Nanobody changes at the surface of a short-chain alcohol dehydrogenase

The binder covered a patch of the target where a beta strand ran beside a helix, with another helix at the strand's far side. The target was a short-chain alcohol dehydrogenase from the IRL clade, possibly only one domain of it, and the binder was a 122-residue nanobody. All structures and binding effects were computed from modelled interfaces, and none was measured.

Target sequence: MAEAPSANTTLRLAGKIAIVTGGASGIGEATAHVFANEGVRKVVIADIQDELGNQVAMSIGNERCAFIHCDVANEDEVQNLIQTTVNTYGQKLKGSSL

Starting nanobody: QVQLQESGGGLVQAGGSLRLSCAASGTIDIIHYAGWYRQAPGKERELVAGIYSSGSTKYADSVKGRFTISRDNAKNTVYLQMNSLKPEDTAVYYCAVRRLDRDGGQSSPLYWGQGTQVTVSS

The two are predicted to dock like this:
Amino acid sequence: MAEAPSANTTLRLAGKIAIVTGGASGIGEATAHVFANEGVRKVVIADIQDELGNQVAMSIGNERCAFIHCDVANEDEVQNLIQTTVNTYGQKLKGSSL
Amino acid sequence: QVQLQESGGGLVQAGGSLRLSCAASGTIDIIHYAGWYRQAPGKERELVAGIYSSGSTKYADSVKGRFTISRDNAKNTVYLQMNSLKPEDTAVYYCAVRRLDRDGGQSSPLYWGQGTQVTVSS
């Protein structure tokens, strides 16, 4: 990895879940809305701004969007974000169409 | 909504050990993060140790190798094993927890316990 991640980084999981870092404001917030409008199954916004992040998730709709607190400058928190997202939303795909 | 009950504090001689416990009750769902913080008189509250739902841990430099944070998910309890205690470890120790709503996926602010006194005599 050549440089530290930016505050507005997007990560997609299995093409059905999008994680948007810095999603509580600015470009990240706009990106979260775009993914929700394009029909991504679940958008996870990740930010340290708890109030703003929860407000964005609520405005998109809690069925489609979740807010998970994450300091993206911390590699352990990013690992925890990914694991939590997979464990919380990825398991709903387990035992479905297959 | 979440109540935190710390226990295990007290008076101990330098070089001794204590184990702090933090039992979480109420509407918990998932403990996304739990941490131990301490505040000595005249000082700001500082992080001692934290543990994430992934199992990853972090420690203040001053306690690395001496303190171990752990959790028991079945009991919603977080532990701090404190070995080789020094007088400078004397402080009020606070448990803090961030919950995640399983259904909505909404992270909470930190919930704080009332604190437990740890006094290390020389």

Residues are numbered sequentially along each chain, without an antibody numbering scheme. At the start, the binder's CDR2 loop lay against the target helix bearing Asp76, Glu77, Asn80, Gln83 and Thr84. CDR3 paired with the target strand at Phe67, Ile68 and His69 and reached Asp50, Asn54 and Asn62. His32 of CDR1 touched both strand and helix. Each step was made on the best design so far, called the working design, and compared with it.

Step 1. S56A, in the binder's CDR2, had a neutral influence on predicted binding. Ser56 had rested against target Asp76, and alanine did the same, which suggested that the hydroxyl added little there. The starting sequence remained the working design.

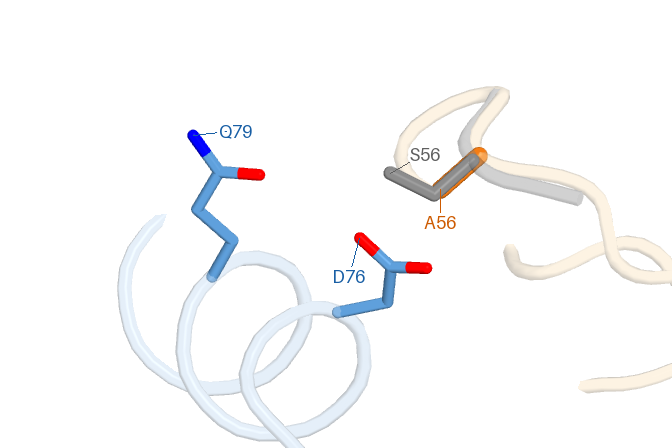
S56A near target Asp76 and Gln79, with the old side chain gray, the new one orange and target residues blue. These views use one predicted model apiece and draw its polar contacts as dashes; the text goes by what most predictions agree on, which may be fewer bonds.

Step 2. Here R98T with S107R, both in CDR3, lowered predicted binding sharply. The variant could not be placed reliably on the target. Arg98 had formed a salt bridge with target Asp50 and a hydrogen bond to His69, while Ser107 had lain tight against the Phe67 to His69 strand. Lost charge pairing and crowding at the strand were both plausible causes, and the pair was dropped.

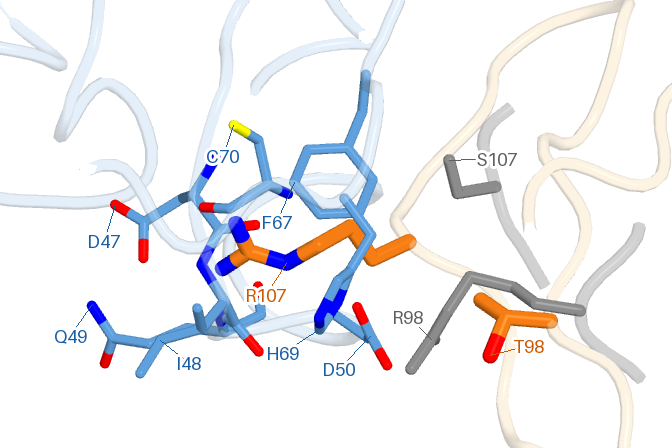
R98T and S107R laid onto the earlier pose, near target Asp50, Phe67 and His69.

Step 3. Our model suggested that H32Y, in CDR1, enhanced recognition of the target. His32 had packed against target Ile68 and Thr84 and hydrogen-bonded to Asn80 and the His69 backbone. Tyrosine gave up those bonds but lay against Ile68, Asn80 and Thr84, and binder Ser54 gained a hydrogen bond to Asn80. The larger ring probably filled the space between strand and helix better, despite some packing lost at Ser56 and Ser107. H32Y entered the working design.

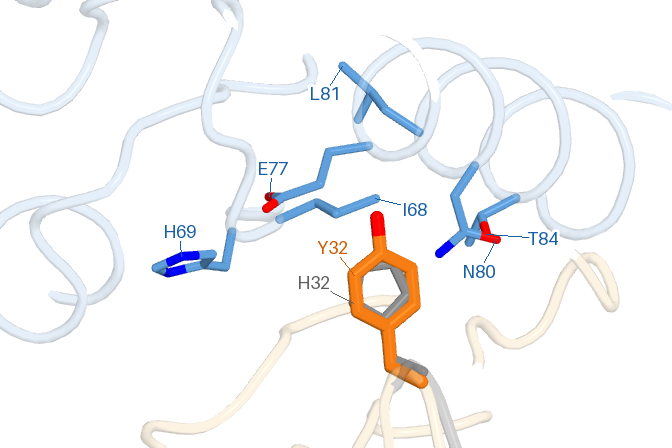
H32Y among target Ile68, His69, Asn80 and Thr84.

Step 4. Y52N in CDR2 with R98S in CDR3 strongly disfavored binding in the prediction. No dependable pose emerged. Tyr52 had covered target Glu77 and Asn80 and hydrogen-bonded to Glu77, and Arg98 had held Asp50 and His69. Both replacements were shorter and probably fell short of those partners, though their separate effects were unknown. Neither was kept.

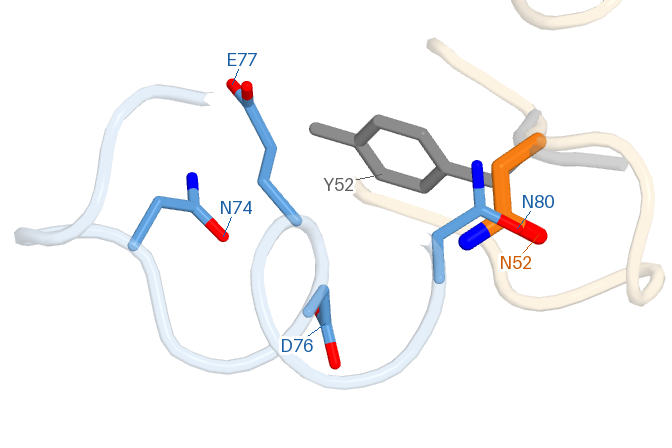
Y52N laid onto the earlier pose, near target Asp76, Glu77 and Asn80.

Step 5. Here K58R in CDR2 with R98F in CDR3 lowered predicted binding steeply. The complex again had no well-defined arrangement. Lys58 had only grazed target Glu77, and arginine preserved its charge, whereas phenylalanine at 98 could not form a salt bridge with Asp50. That made the loss of Arg98 the likelier cause, without isolating it. Both changes were discarded.

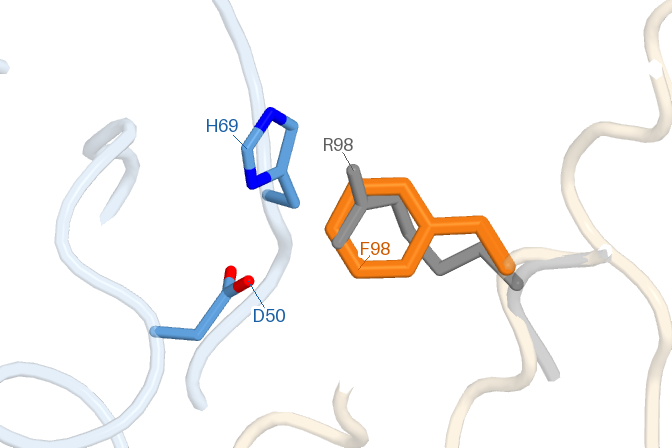
R98F laid onto the earlier pose, beside target Asp50 and His69.

Step 6. Our model suggested that S54R in CDR2 with S108D in CDR3 hindered recognition. Arg54 kept the backbone hydrogen bond to target Asn80, but its side chain bonded to Gln79 where serine's had bonded to Asn80. Ser108 had brushed target Asp50, and aspartate made no lasting contact, perhaps because the like charges repelled. The working design stayed as it was.

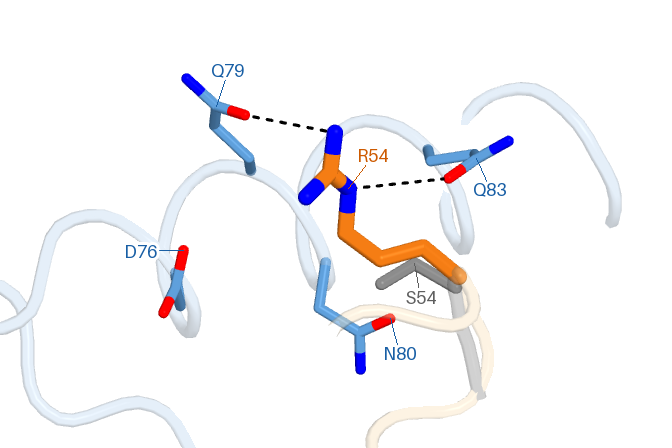
S54R near target Gln79, Asn80 and Gln83.

Step 7. S107I, within the binder's CDR3, heavily disfavored predicted binding. This change alone left the model without a trustworthy pose. Ser107 had paired backbone to backbone with target Phe67, touched Ile68, and hydrogen-bonded to Asn54 and the His69 backbone. Isoleucine offered no hydroxyl and was probably too large to sit so close to the strand. Serine was retained.

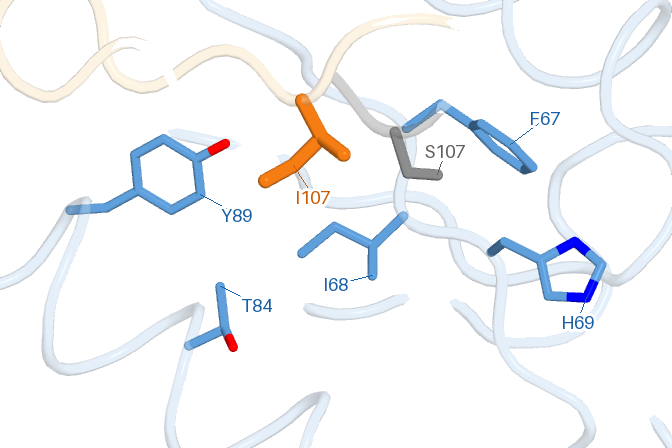
S107I beside target Phe67, Ile68 and His69.

Step 8. Here S53I in CDR2 with S108E in CDR3 greatly lowered predicted binding. The binder found no convincing position. Isoleucine could not reproduce the hydrogen bond from Ser53 to target Asn80, and glutamate introduced a negative charge where Ser108 had skirted Asp50. Either could have contributed, and both were set aside.

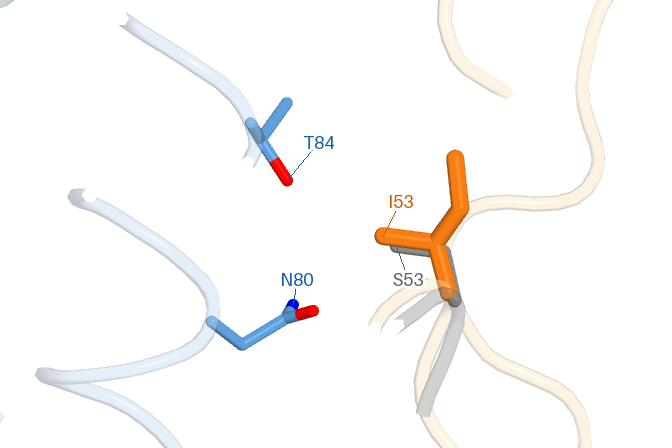
S53I laid onto the earlier pose, near target Asn80 and Thr84.

Step 9. Our model suggested that S53R, in CDR2, hindered recognition of the target. Arginine reached along the helix to hydrogen-bond with target Thr88, but held Asn80 only through its backbone. Neighboring Ser54 also lost its side-chain bond to Asn80. The more distant contact apparently did not repay the loss of short bonds to that asparagine, so Ser53 stayed.

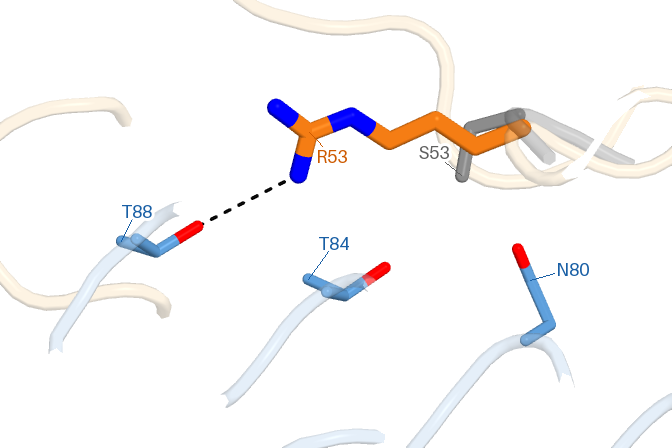
S53R near target Asn80, Thr84 and Thr88.

Step 10. Y32N in CDR1 with S107F in CDR3 strongly disfavored binding in the model. No reliable complex was obtained. Asparagine removed the ring that had lain against target Ile68, Asn80 and Thr84. Phenylalanine put bulk where the Ser107 hydroxyl had met the strand, much as isoleucine had in step 7. The two effects could not be separated, and the pair was dropped.

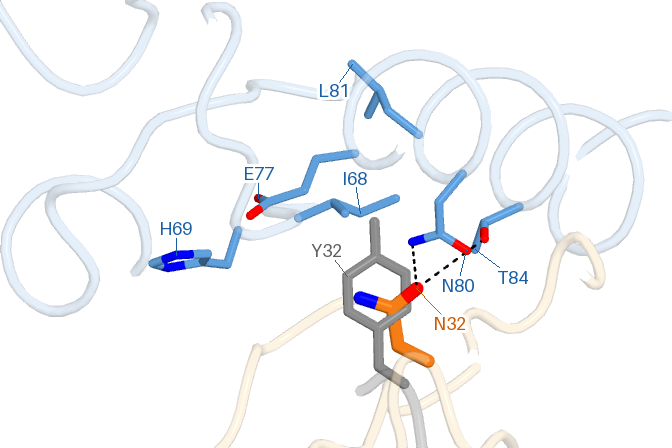
Y32N laid onto the earlier pose, near target Ile68, Asn80 and Thr84.

Step 11. Here S54L with T57A, both in CDR2, lowered predicted binding. Leu54 packed against target Asn80 and Gln83 and kept its backbone bond to Asn80, but lacked serine's side-chain bond. Binder Tyr32 also lost its packing against Asn80, and Gly104 its backbone bond to target Tyr89. Position 57 made no persistent contact as either residue, which pointed to the leucine, although an effect on loop shape remained possible. Neither change was kept.

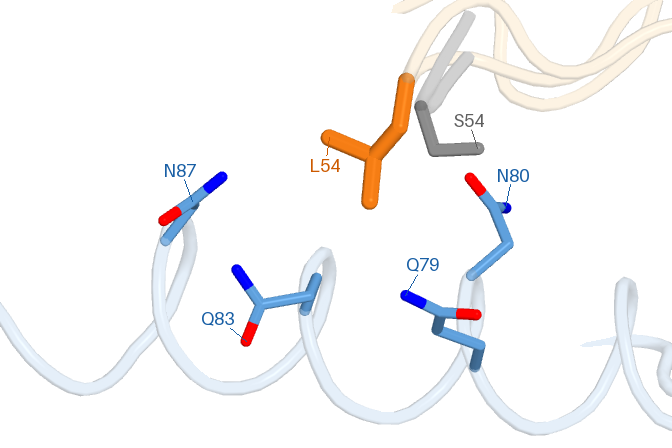
S54L near target Gln79, Asn80 and Gln83.

Step 12. Our model suggested that Y32Q, in CDR1, hindered recognition. Glutamine hydrogen-bonded to the target's His69 backbone but gave up tyrosine's packing against Ile68, Asn80 and Thr84, and Ser54 lost a bond to Asn80. Added packing at binder Ser56, Leu100 and Ser107 did not compensate. Together with step 3, this implied that a broad ring suited position 32 better than polar bonding did. Tyr32 stayed.

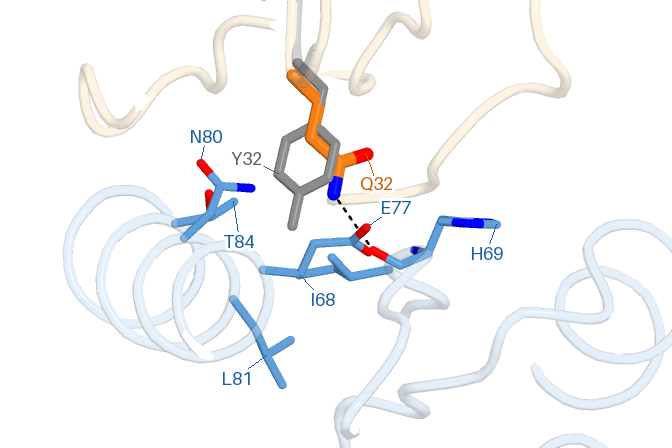
Y32Q among target Ile68, His69, Asn80 and Thr84.

Step 13. L100T, in the binder's CDR3, strongly disfavored predicted binding. Leu100 had packed against target Ile68, while the shorter, more polar threonine made no consistent contact. Binder Ser107 gained packing against Phe67 and His69, but leucine's hydrophobic cover beside the strand evidently mattered more. Leu100 was retained.

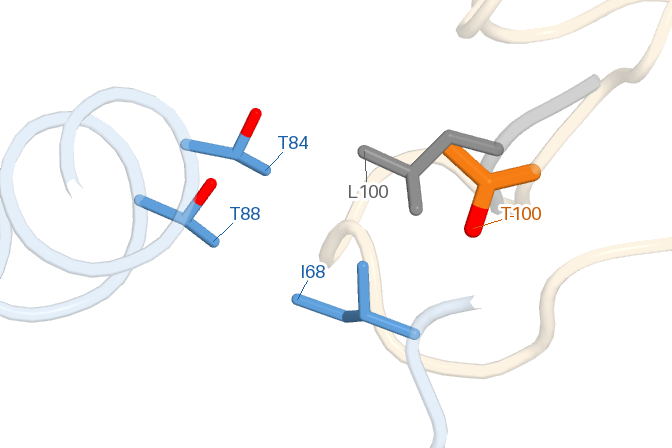
L100T near target Ile68, Thr84 and Thr88.

Step 14. Here G104T with S107T, both in CDR3, raised predicted binding. Thr104 kept glycine's backbone hydrogen bond to target Tyr89. Thr107 preserved the pairing with Phe67, the packing against Ile68 and the bond to the His69 backbone, probably because it still had a hydroxyl, though the bond to Asn54 lapsed. Elsewhere, binder Leu100 met Thr84, Ser56 met Asp76, and Tyr32 gained a backbone bond to Asn80 while Ser54 lost its side-chain bond there. The gain could not be assigned to either threonine, and both entered the working design.

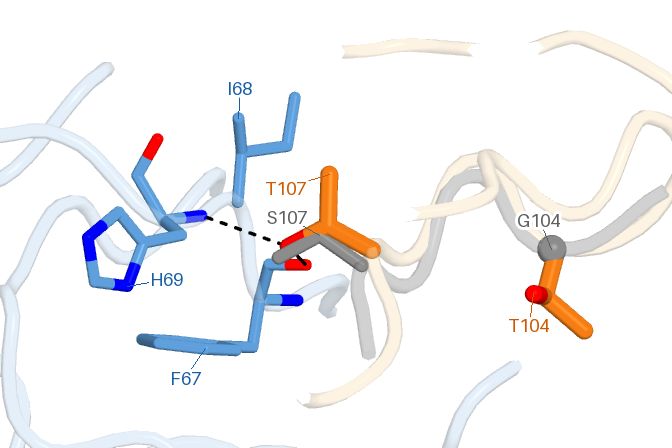
G104T and S107T, with target Phe67, Ile68 and His69.

Step 15. Our model suggested that S53L in CDR2 with T104G in CDR3 hindered recognition. Leu53 lost serine's hydrogen bond to target Asn80 and only skimmed the helix. The restored Gly104 lost the backbone bond to Tyr89 and made glancing contacts. Binder Gln106 and Thr107 gained bonds to Asn62 and Asn54, respectively, but Tyr52 left Asp76. The result fitted a preference for serine at 53, although the reversion might also have cost something. Both changes were discarded.

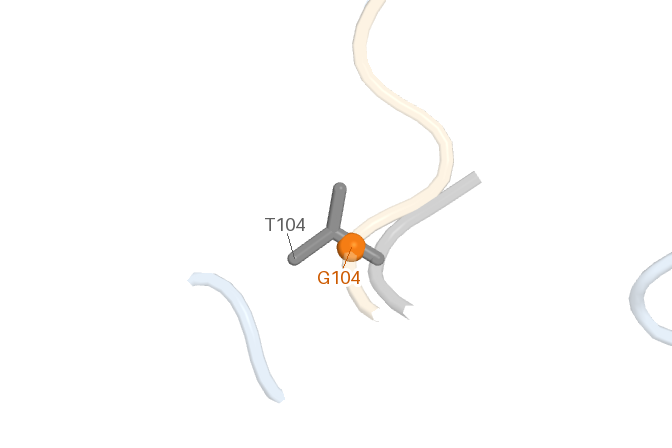
T104G, with no target residue near enough to be drawn.

Step 16. Q106S, within CDR3, favored binding in the prediction. Gln106 had hydrogen-bonded to target Asn54 and the Phe67 backbone and packed against Ala66. Serine kept the bond to the Phe67 backbone and packed against Phe67 itself. Binder Thr107 regained its bond to Asn54, and Thr104 traded its bond to Tyr89 for packing against Asn62, while Tyr32 lost a bond to the His69 backbone. The smaller side chain may have let the loop settle closer to the strand. Q106S joined the working design.

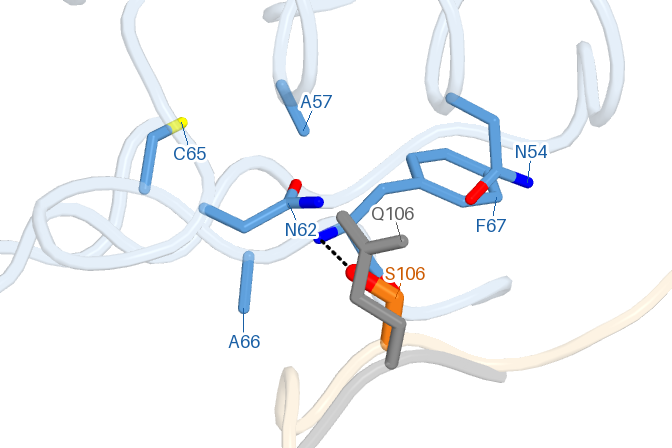
Q106S near target Asn54, Ala66 and Phe67.

Step 17. Here T104I with T107I, both in CDR3, lowered predicted binding sharply. The model could not settle on a pose. Thr104 had rested against target Asn62, and Thr107 had hydrogen-bonded to the Phe67 and His69 backbone. Isoleucine shares threonine's branching but is larger and has no hydroxyl. Step 7 made position 107 the stronger suspect, and both threonines stayed.

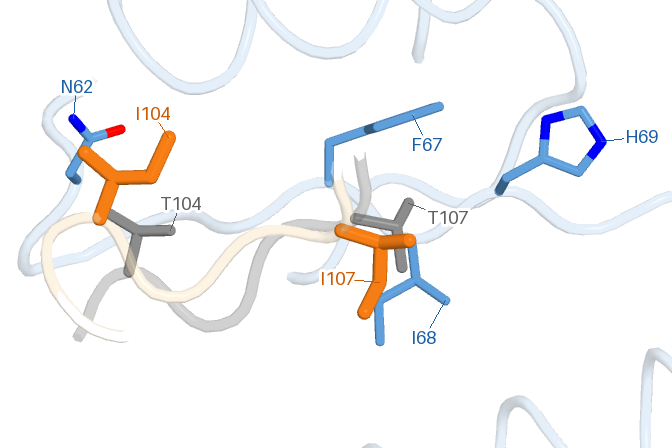
T104I and T107I laid onto the earlier pose, near target Asn62, Phe67, Ile68 and His69.

The best design overall came from step 16 and carried H32Y, G104T, Q106S and S107T. It was predicted to bind far better than the starting nanobody, and its interface was modelled with confidence.

Final nanobody: QVQLQESGGGLVQAGGSLRLSCAASGTIDIIYYAGWYRQAPGKERELVAGIYSSGSTKYADSVKGRFTISRDNAKNTVYLQMNSLKPEDTAVYYCAVRRLDRDTGSTSPLYWGQGTQVTVSS

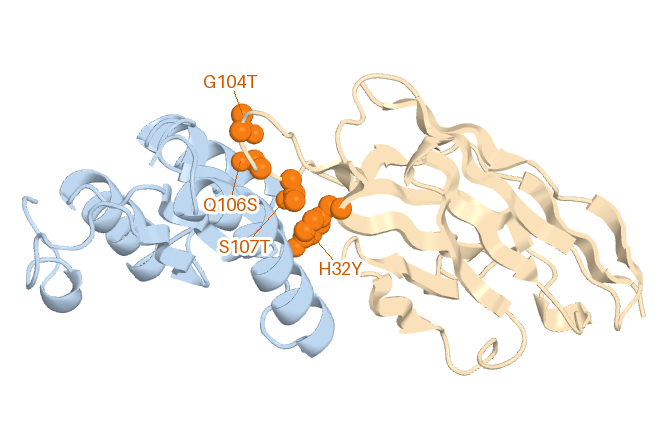
The whole final complex, with the target pale blue, the binder pale orange and side chains that differ from the start as orange spheres.

Along the target's Phe67 to His69 strand, the predictions favored small hydroxyl side chains: serine at binder position 106, and threonine or serine at 107. Thr104 sat beside target Asn62, though it was never tested alone. Between strand and helix, they favored the ring of Tyr32 and the hydrophobic side chain of Leu100, near target Ile68 and Thr84. On the helix, they favored keeping Ser53 and Ser54 bonded to target Asn80, with Tyr52 against Glu77, while position 56 accepted serine or alanine. They also favored keeping Arg98 paired with target Asp50. The evidence for positions 52, 54 and 98 came only from paired changes.

The predictions argued against bulky residues at binder positions 53, 54 and 107, against smaller polar replacements for Tyr32 or Leu100, and, less firmly, against an acidic residue at 108 near target Asp50.